User: The target is the Mug135-like C-terminal domain-containing protein from Armillaria.
Target sequence: MSTGYDQGDKMPAWAAAMERRLTRQLVEITEDLKDHAASIKGLLTSIDGQLNEPLNGMTNRLIKIEINTARTINFSCGDGTCRPYELVPSSDGKYLHNLPELRTAQDLRNLNDVQLNRYLNGYGLEYGHDTARNEKLALLCGYIGGSLE
Starting minibinder: SEIEELMDDFEEIFMRMRKHAKLLNKKQRLELFKELEHSWNIFKKVLKFLGLSENPRAQKLARMYDLIEELYTKDLSPEEEDEIIEEIQEVANE

The two are predicted to dock like this:
Amino acid sequence: MSTGYDQGDKMPAWAAAMERRLTRQLVEITEDLKDHAASIKGLLTSIDGQLNEPLNGMTNRLIKIEINTARTINFSCGDGTCRPYELVPSSDGKYLHNLPELRTAQDLRNLNDVQLNRYLNGYGLEYGHDTARNEKLALLCGYIGGSLE
Amino acid sequence: SEIEELMDDFEEIFMRMRKHAKLLNKKQRLELFKELEHSWNIFKKVLKFLGLSENPRAQKLARMYDLIEELYTKDLSPEEEDEIIEEIQEVANE
């Protein structure tokens, strides 16, 4: 029993063998590219850890130092009339916008209730619904290192 | 002192950024420089508060910062990058 020469109407055996070889080569190239991409991604992650994480840590330390330095200066300024208070940033390092600058004790006393609440909220200072205005002023003054007396 | 520690940390970060600059594309350089610029601006405020803006070491660091800014934010030829990279090292050695 002989089948003779078997040639498909779509693809000869040599063409089918070539297609399989090219497919294997594509798979190998694809896997090599994936491995190279993973290696590059690992390198970029390491560089990020060497640069971005230390920078973020340094920024956080600097914010704390800026706040404490300003508060220390303000502690020596009394009511701020001879030497105006330094502006104190919030714990995220930002200055509060659209609020009167706090340069003297009188600037604190001149805040309306909305502005006072905005300052307390911006500095993350907790107060209750029933907190008296003078208690709110004491919280704000204590944060910036000023004096209301 | 904590100010001296911060100066040490900035110098170390500048030298790491110098070391790794050529491994970063333009977008990565700009993003990283934004973070440095933020930290540096806070540091300048702290130095001003303390009356240290004219401190010789702070001025040396400011020159290194300016070179890092050029390296990370400007369109440079490879030769110009190499010159800035070398200049950062020279300033660091002063």

Advisor: Every structure and outcome here is a computed prediction, not a laboratory measurement.

User: Does the binder candidate with I42R and E70K form a stronger or weaker complex?

Advisor: Stronger, by prediction, so it becomes the working design. The starting binder has no reliable placement on the target. Now R42, on the binder's second helix, lies against target L62, I63 and G93, forms a salt bridge with E66 and hydrogen-bonds to the G93 backbone. K70, on the third helix, makes no lasting contact. Arginine's long stem and charged tip probably anchor the complex, though neither substitution is tested alone.

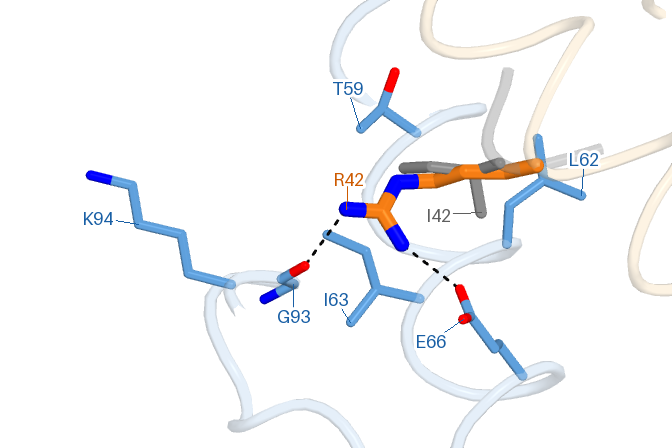
I42R, with the old side chain gray, the new one orange, and target residues including L62, I63, E66 and G93 blue. Each close-up shows one of several predicted models, with close polar atoms joined by dashes; a bond that most other predictions lack is treated as absent in the text.

User: If the binder carried M17Q and L36V, would binding get stronger?

Advisor: No, it is predicted to weaken greatly. Binder L36 rests on target L55, while M17, on the first helix, only grazes target L51. After substitution, the binder's position becomes uncertain. A shorter valine or a polar glutamine may leave these leucines poorly covered.

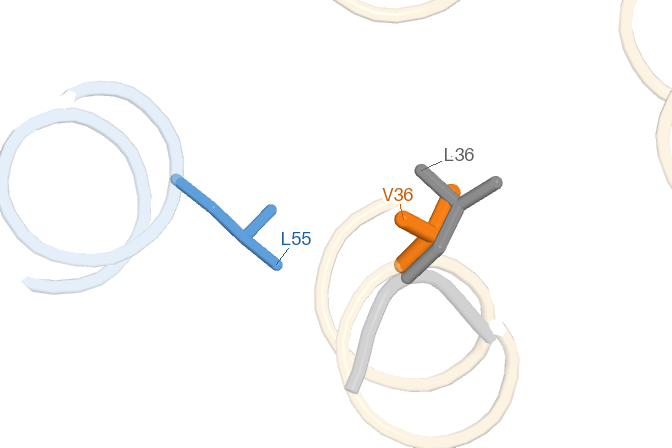
L36V beside target L55.

User: Is H20W with E35K an improvement over the working design?

Advisor: Yes, a large predicted improvement, and both carry forward. Binder H20 touches target I47 and hydrogen-bonds to Q50; tryptophan gives up that bond but spreads across L43, S46, I47, Q50 and L51. Binder E35 just brushes target L55, whereas K35 leans on it and hydrogen-bonds to N52 and N56. Both a broad ring on a largely hydrophobic patch and a long polar chain reaching asparagines could contribute.

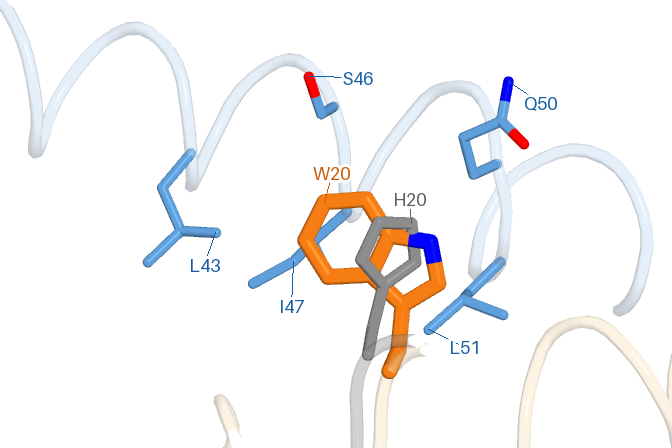
H20W with target L43, S46, I47, Q50 and L51.

User: Do F10Y and K35D do anything to binding?

Advisor: Yes, they sharply weaken predicted binding. Binder F10 sits against target M58 and L62, but tyrosine keeps only M58. Short, acidic D35 loses lysine's hydrogen bonds and hardly reaches target N52 or L55. New salt bridges from binder E2 and E5 to target R61 evidently do not compensate.

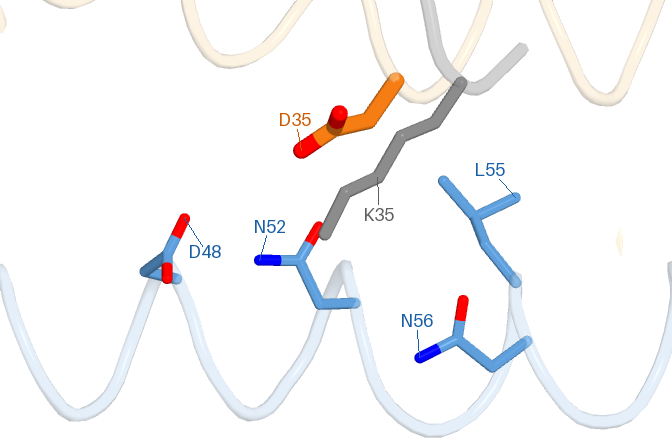
K35D near target D48, N52, L55 and N56.

User: Does Q28K strengthen or weaken the complex?

Advisor: Neither, in the prediction, so Q28 stays. This residue on the binder's second helix skims target L44 and I47, and lysine merely skims N52 instead. Neither side chain seems engaged enough to matter.

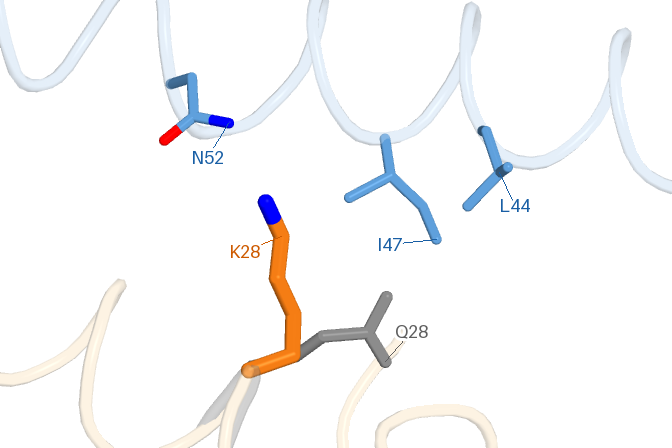
Q28K near target L44, I47 and N52.

User: Would the binder hold more tightly with L24Q and R42S?

Advisor: No, modelled binding is far weaker. Binder loop residue L24 normally covers target I47, and R42 reaches target E66 and G93. This candidate has no dependable docking arrangement. Serine lacks arginine's reach and charge, and glutamine is a less natural partner for isoleucine, so either could be responsible.

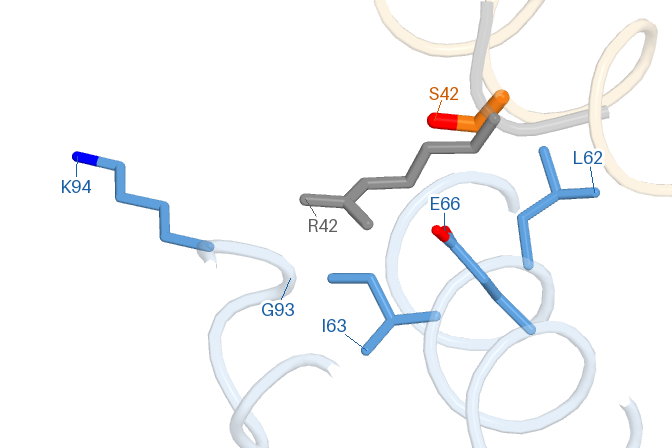
R42S with target L62, I63, E66 and G93.

User: Does the candidate with W20Y and L36I improve on the working design?

Advisor: No, it is predicted to be a big step backward. Binder Y20 keeps target I47 and Q50 and adds a hydrogen bond to Q50, but loses L43, S46 and L51. Binder I36 still meets target L55, as leucine does. The smaller ring is the likelier cause, although isoleucine's different branching may also count.

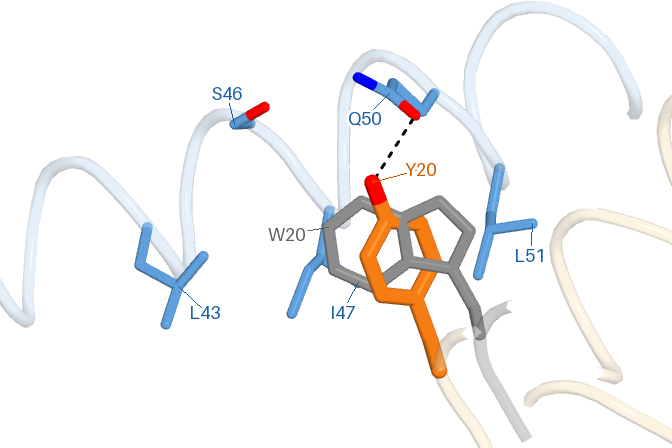
W20Y with target L43, S46, I47, Q50 and L51.

User: Does W20L alone affect binding?

Advisor: Yes, it weakens predicted binding. Binder L20 retains target Q50 and L51 but lets go of L43, S46 and I47. Hydrophobicity alone seems insufficient: histidine, tyrosine and leucine all cover less of this helix than tryptophan.

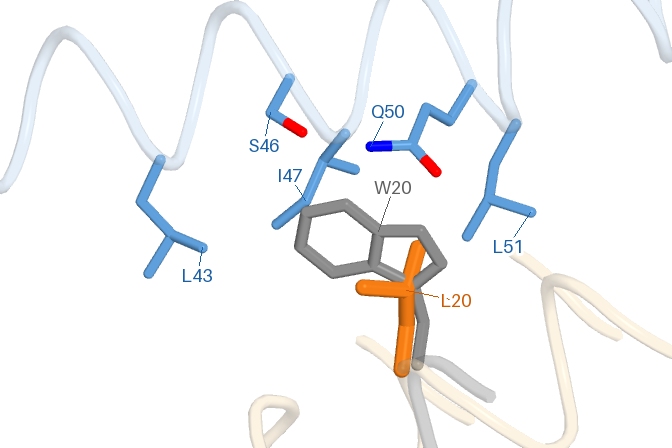
W20L with target L43, S46, I47, Q50 and L51.

User: Do E5P and F10D strengthen or weaken the complex?

Advisor: They weaken it greatly, according to the prediction. Binder position 5 has only glancing contact with target R61 either way, but proline may distort the first helix. Binder D10 loses target L62 and scarcely meets M58, replacing an oily ring with a charge beside nonpolar residues. Both changes plausibly hurt.

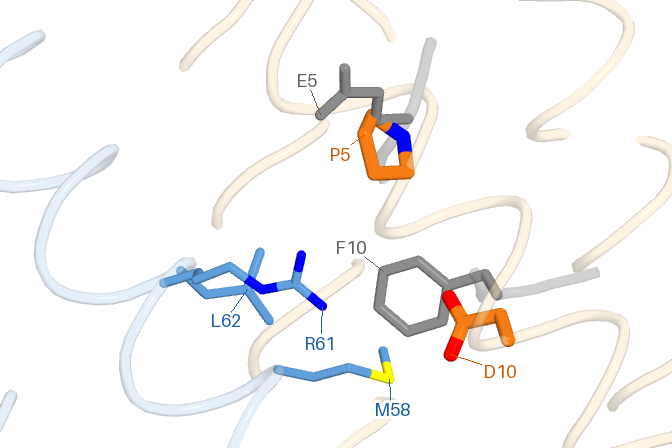
F10D and E5P near target M58, R61 and L62.

User: If the binder carried S39M and K45G, would binding get stronger?

Advisor: No, it is expected to become much weaker. Binder S39 nestles against target M58 and hydrogen-bonds to T59, including its backbone. Binder K45 forms a salt bridge with target E66 and a hydrogen bond with Y95. With both replaced, no convincing placement emerges. Methionine may crowd a tight polar site, while glycine removes the charge and may loosen the second helix.

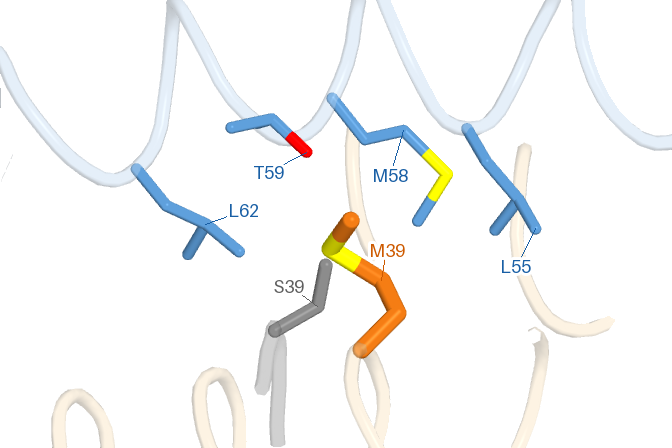
S39M with target L55, M58, T59 and L62.

User: Is F10V with R42Q an improvement?

Advisor: No, it is a large predicted setback. Binder V10 keeps target M58 but misses L62. Binder Q42 keeps only target L62, losing I63, the E66 salt bridge and the G93 hydrogen bond. Valine is probably too small and neutral glutamine a poor substitute for arginine, but their effects cannot be separated.

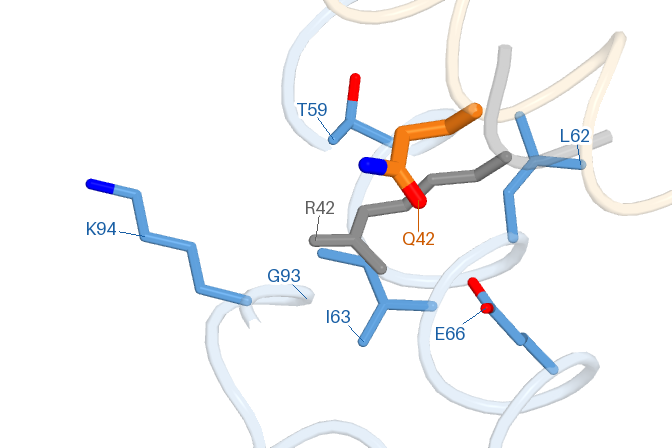
R42Q with target L62, I63, E66 and G93.

User: Does I13L do anything to binding?

Advisor: Yes, computed binding weakens. On the binder's first helix, both side chains meet target L51, L55 and M58, so the direct contacts do not explain it. Elsewhere, binder R16 loses contact with target Q50, K35 its bond to target N56, and H38 its contact with target T59, perhaps reflecting a small shift.

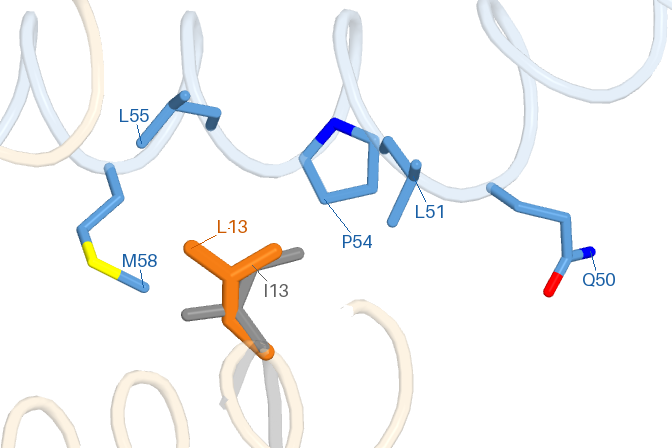
I13L with target L51, P54, L55 and M58.

User: Does I13Y strengthen or weaken the complex?

Advisor: It strengthens the predicted complex and joins the working design. Binder Y13 keeps isoleucine's contacts with target L51, L55 and M58, adds P54 and hydrogen-bonds to the L51 backbone. Binder R16 and L24 also gain contact with target L51. The N56 and T59 contacts lost with leucine disappear here too, but the larger ring and its hydroxyl apparently outweigh that.

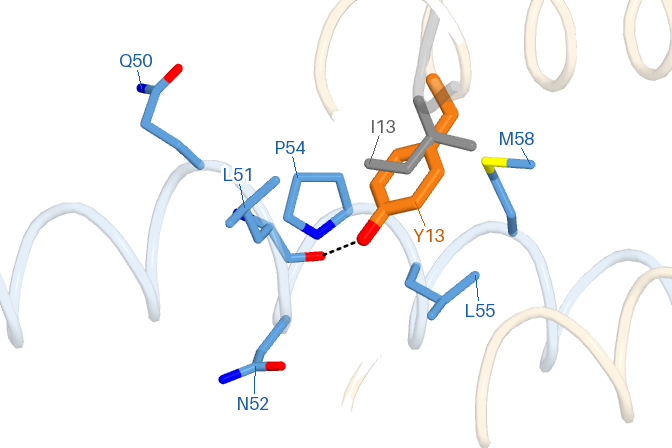
I13Y with target L51, P54, L55 and M58.

User: Would binding get stronger with K26M?

Advisor: No, predicted binding stays about the same, and K26 remains. Neither side chain at this position on the binder's second helix makes persistent target contact, which probably explains why removing the charge matters so little.

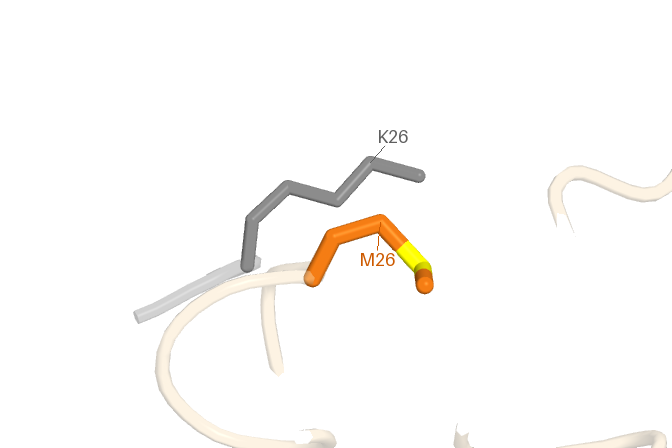
K26M, with no target residue close enough to be drawn.

User: Is L6I an improvement over the working design?

Advisor: No, it is predicted to be on par, so L6 stays. Binder L6 contacts target I65, and isoleucine adds R61 and L62. Binder E5 also gains a salt bridge with target R61. The extra contacts bring no clear benefit, suggesting that either hydrophobic side chain serves.

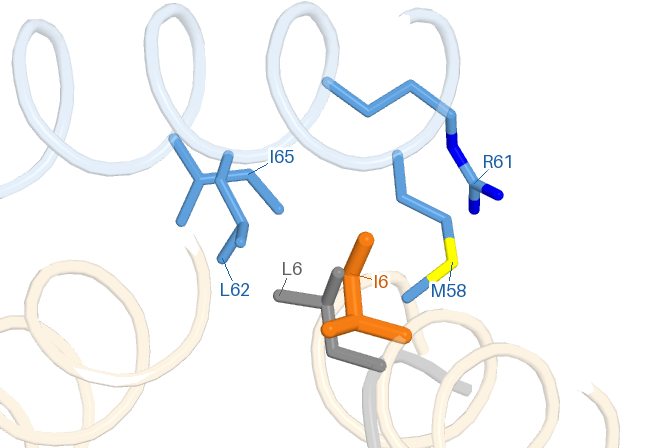
L6I with target M58, R61, L62 and I65.

User: Which design is best overall, and what does this target want from a binder?

Advisor: The best design carries I13Y, H20W, E35K, I42R and E70K. Its predicted binding is far better than the start's, with a confidently modelled interface.
Final sequence: SEIEELMDDFEEYFMRMRKWAKLLNKKQRLELFKKLEHSWNRFKKVLKFLGLSENPRAQKLARMYDLIEKLYTKDLSPEEEDEIIEEIQEVANE

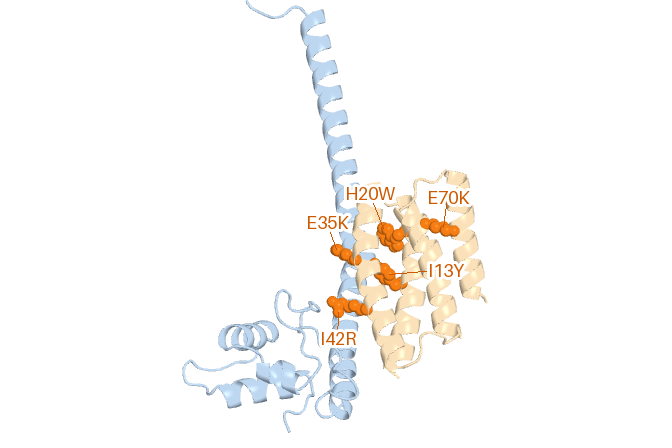
The whole final complex, with the target pale blue, the binder pale orange and side chains that differ from the start as orange spheres.

The predictions favor two binder helices laid along the target's largely hydrophobic helical face. On the first, they favor broad aromatics: W20 across target L43 through L51, Y13 over target L51, P54, L55 and M58 with a backbone hydrogen bond, and F10 against target M58 and L62. Binder L24, L32 and L36 extend the nonpolar cover around target I47, L51 and L55, while F49 reaches target T69, I73 and E86.

On the second helix, they favor long, positive R42 and K45 around target E66, hydrogen-bonding to target G93 and Y95 respectively, and small, polar S39 beside target T59. Support for these residues and F10 comes from contacts and paired substitutions, so it is less direct than for W20 and Y13. Binder K35 and K70 make no steady final contact, leaving their contributions uncertain.

The predictions argue against smaller side chains at binder position 20 and leucine at 13. More tentatively, they disfavor replacing F10, removing the charges at 42 and 45, enlarging 39, or putting proline or glycine into the contacting helices.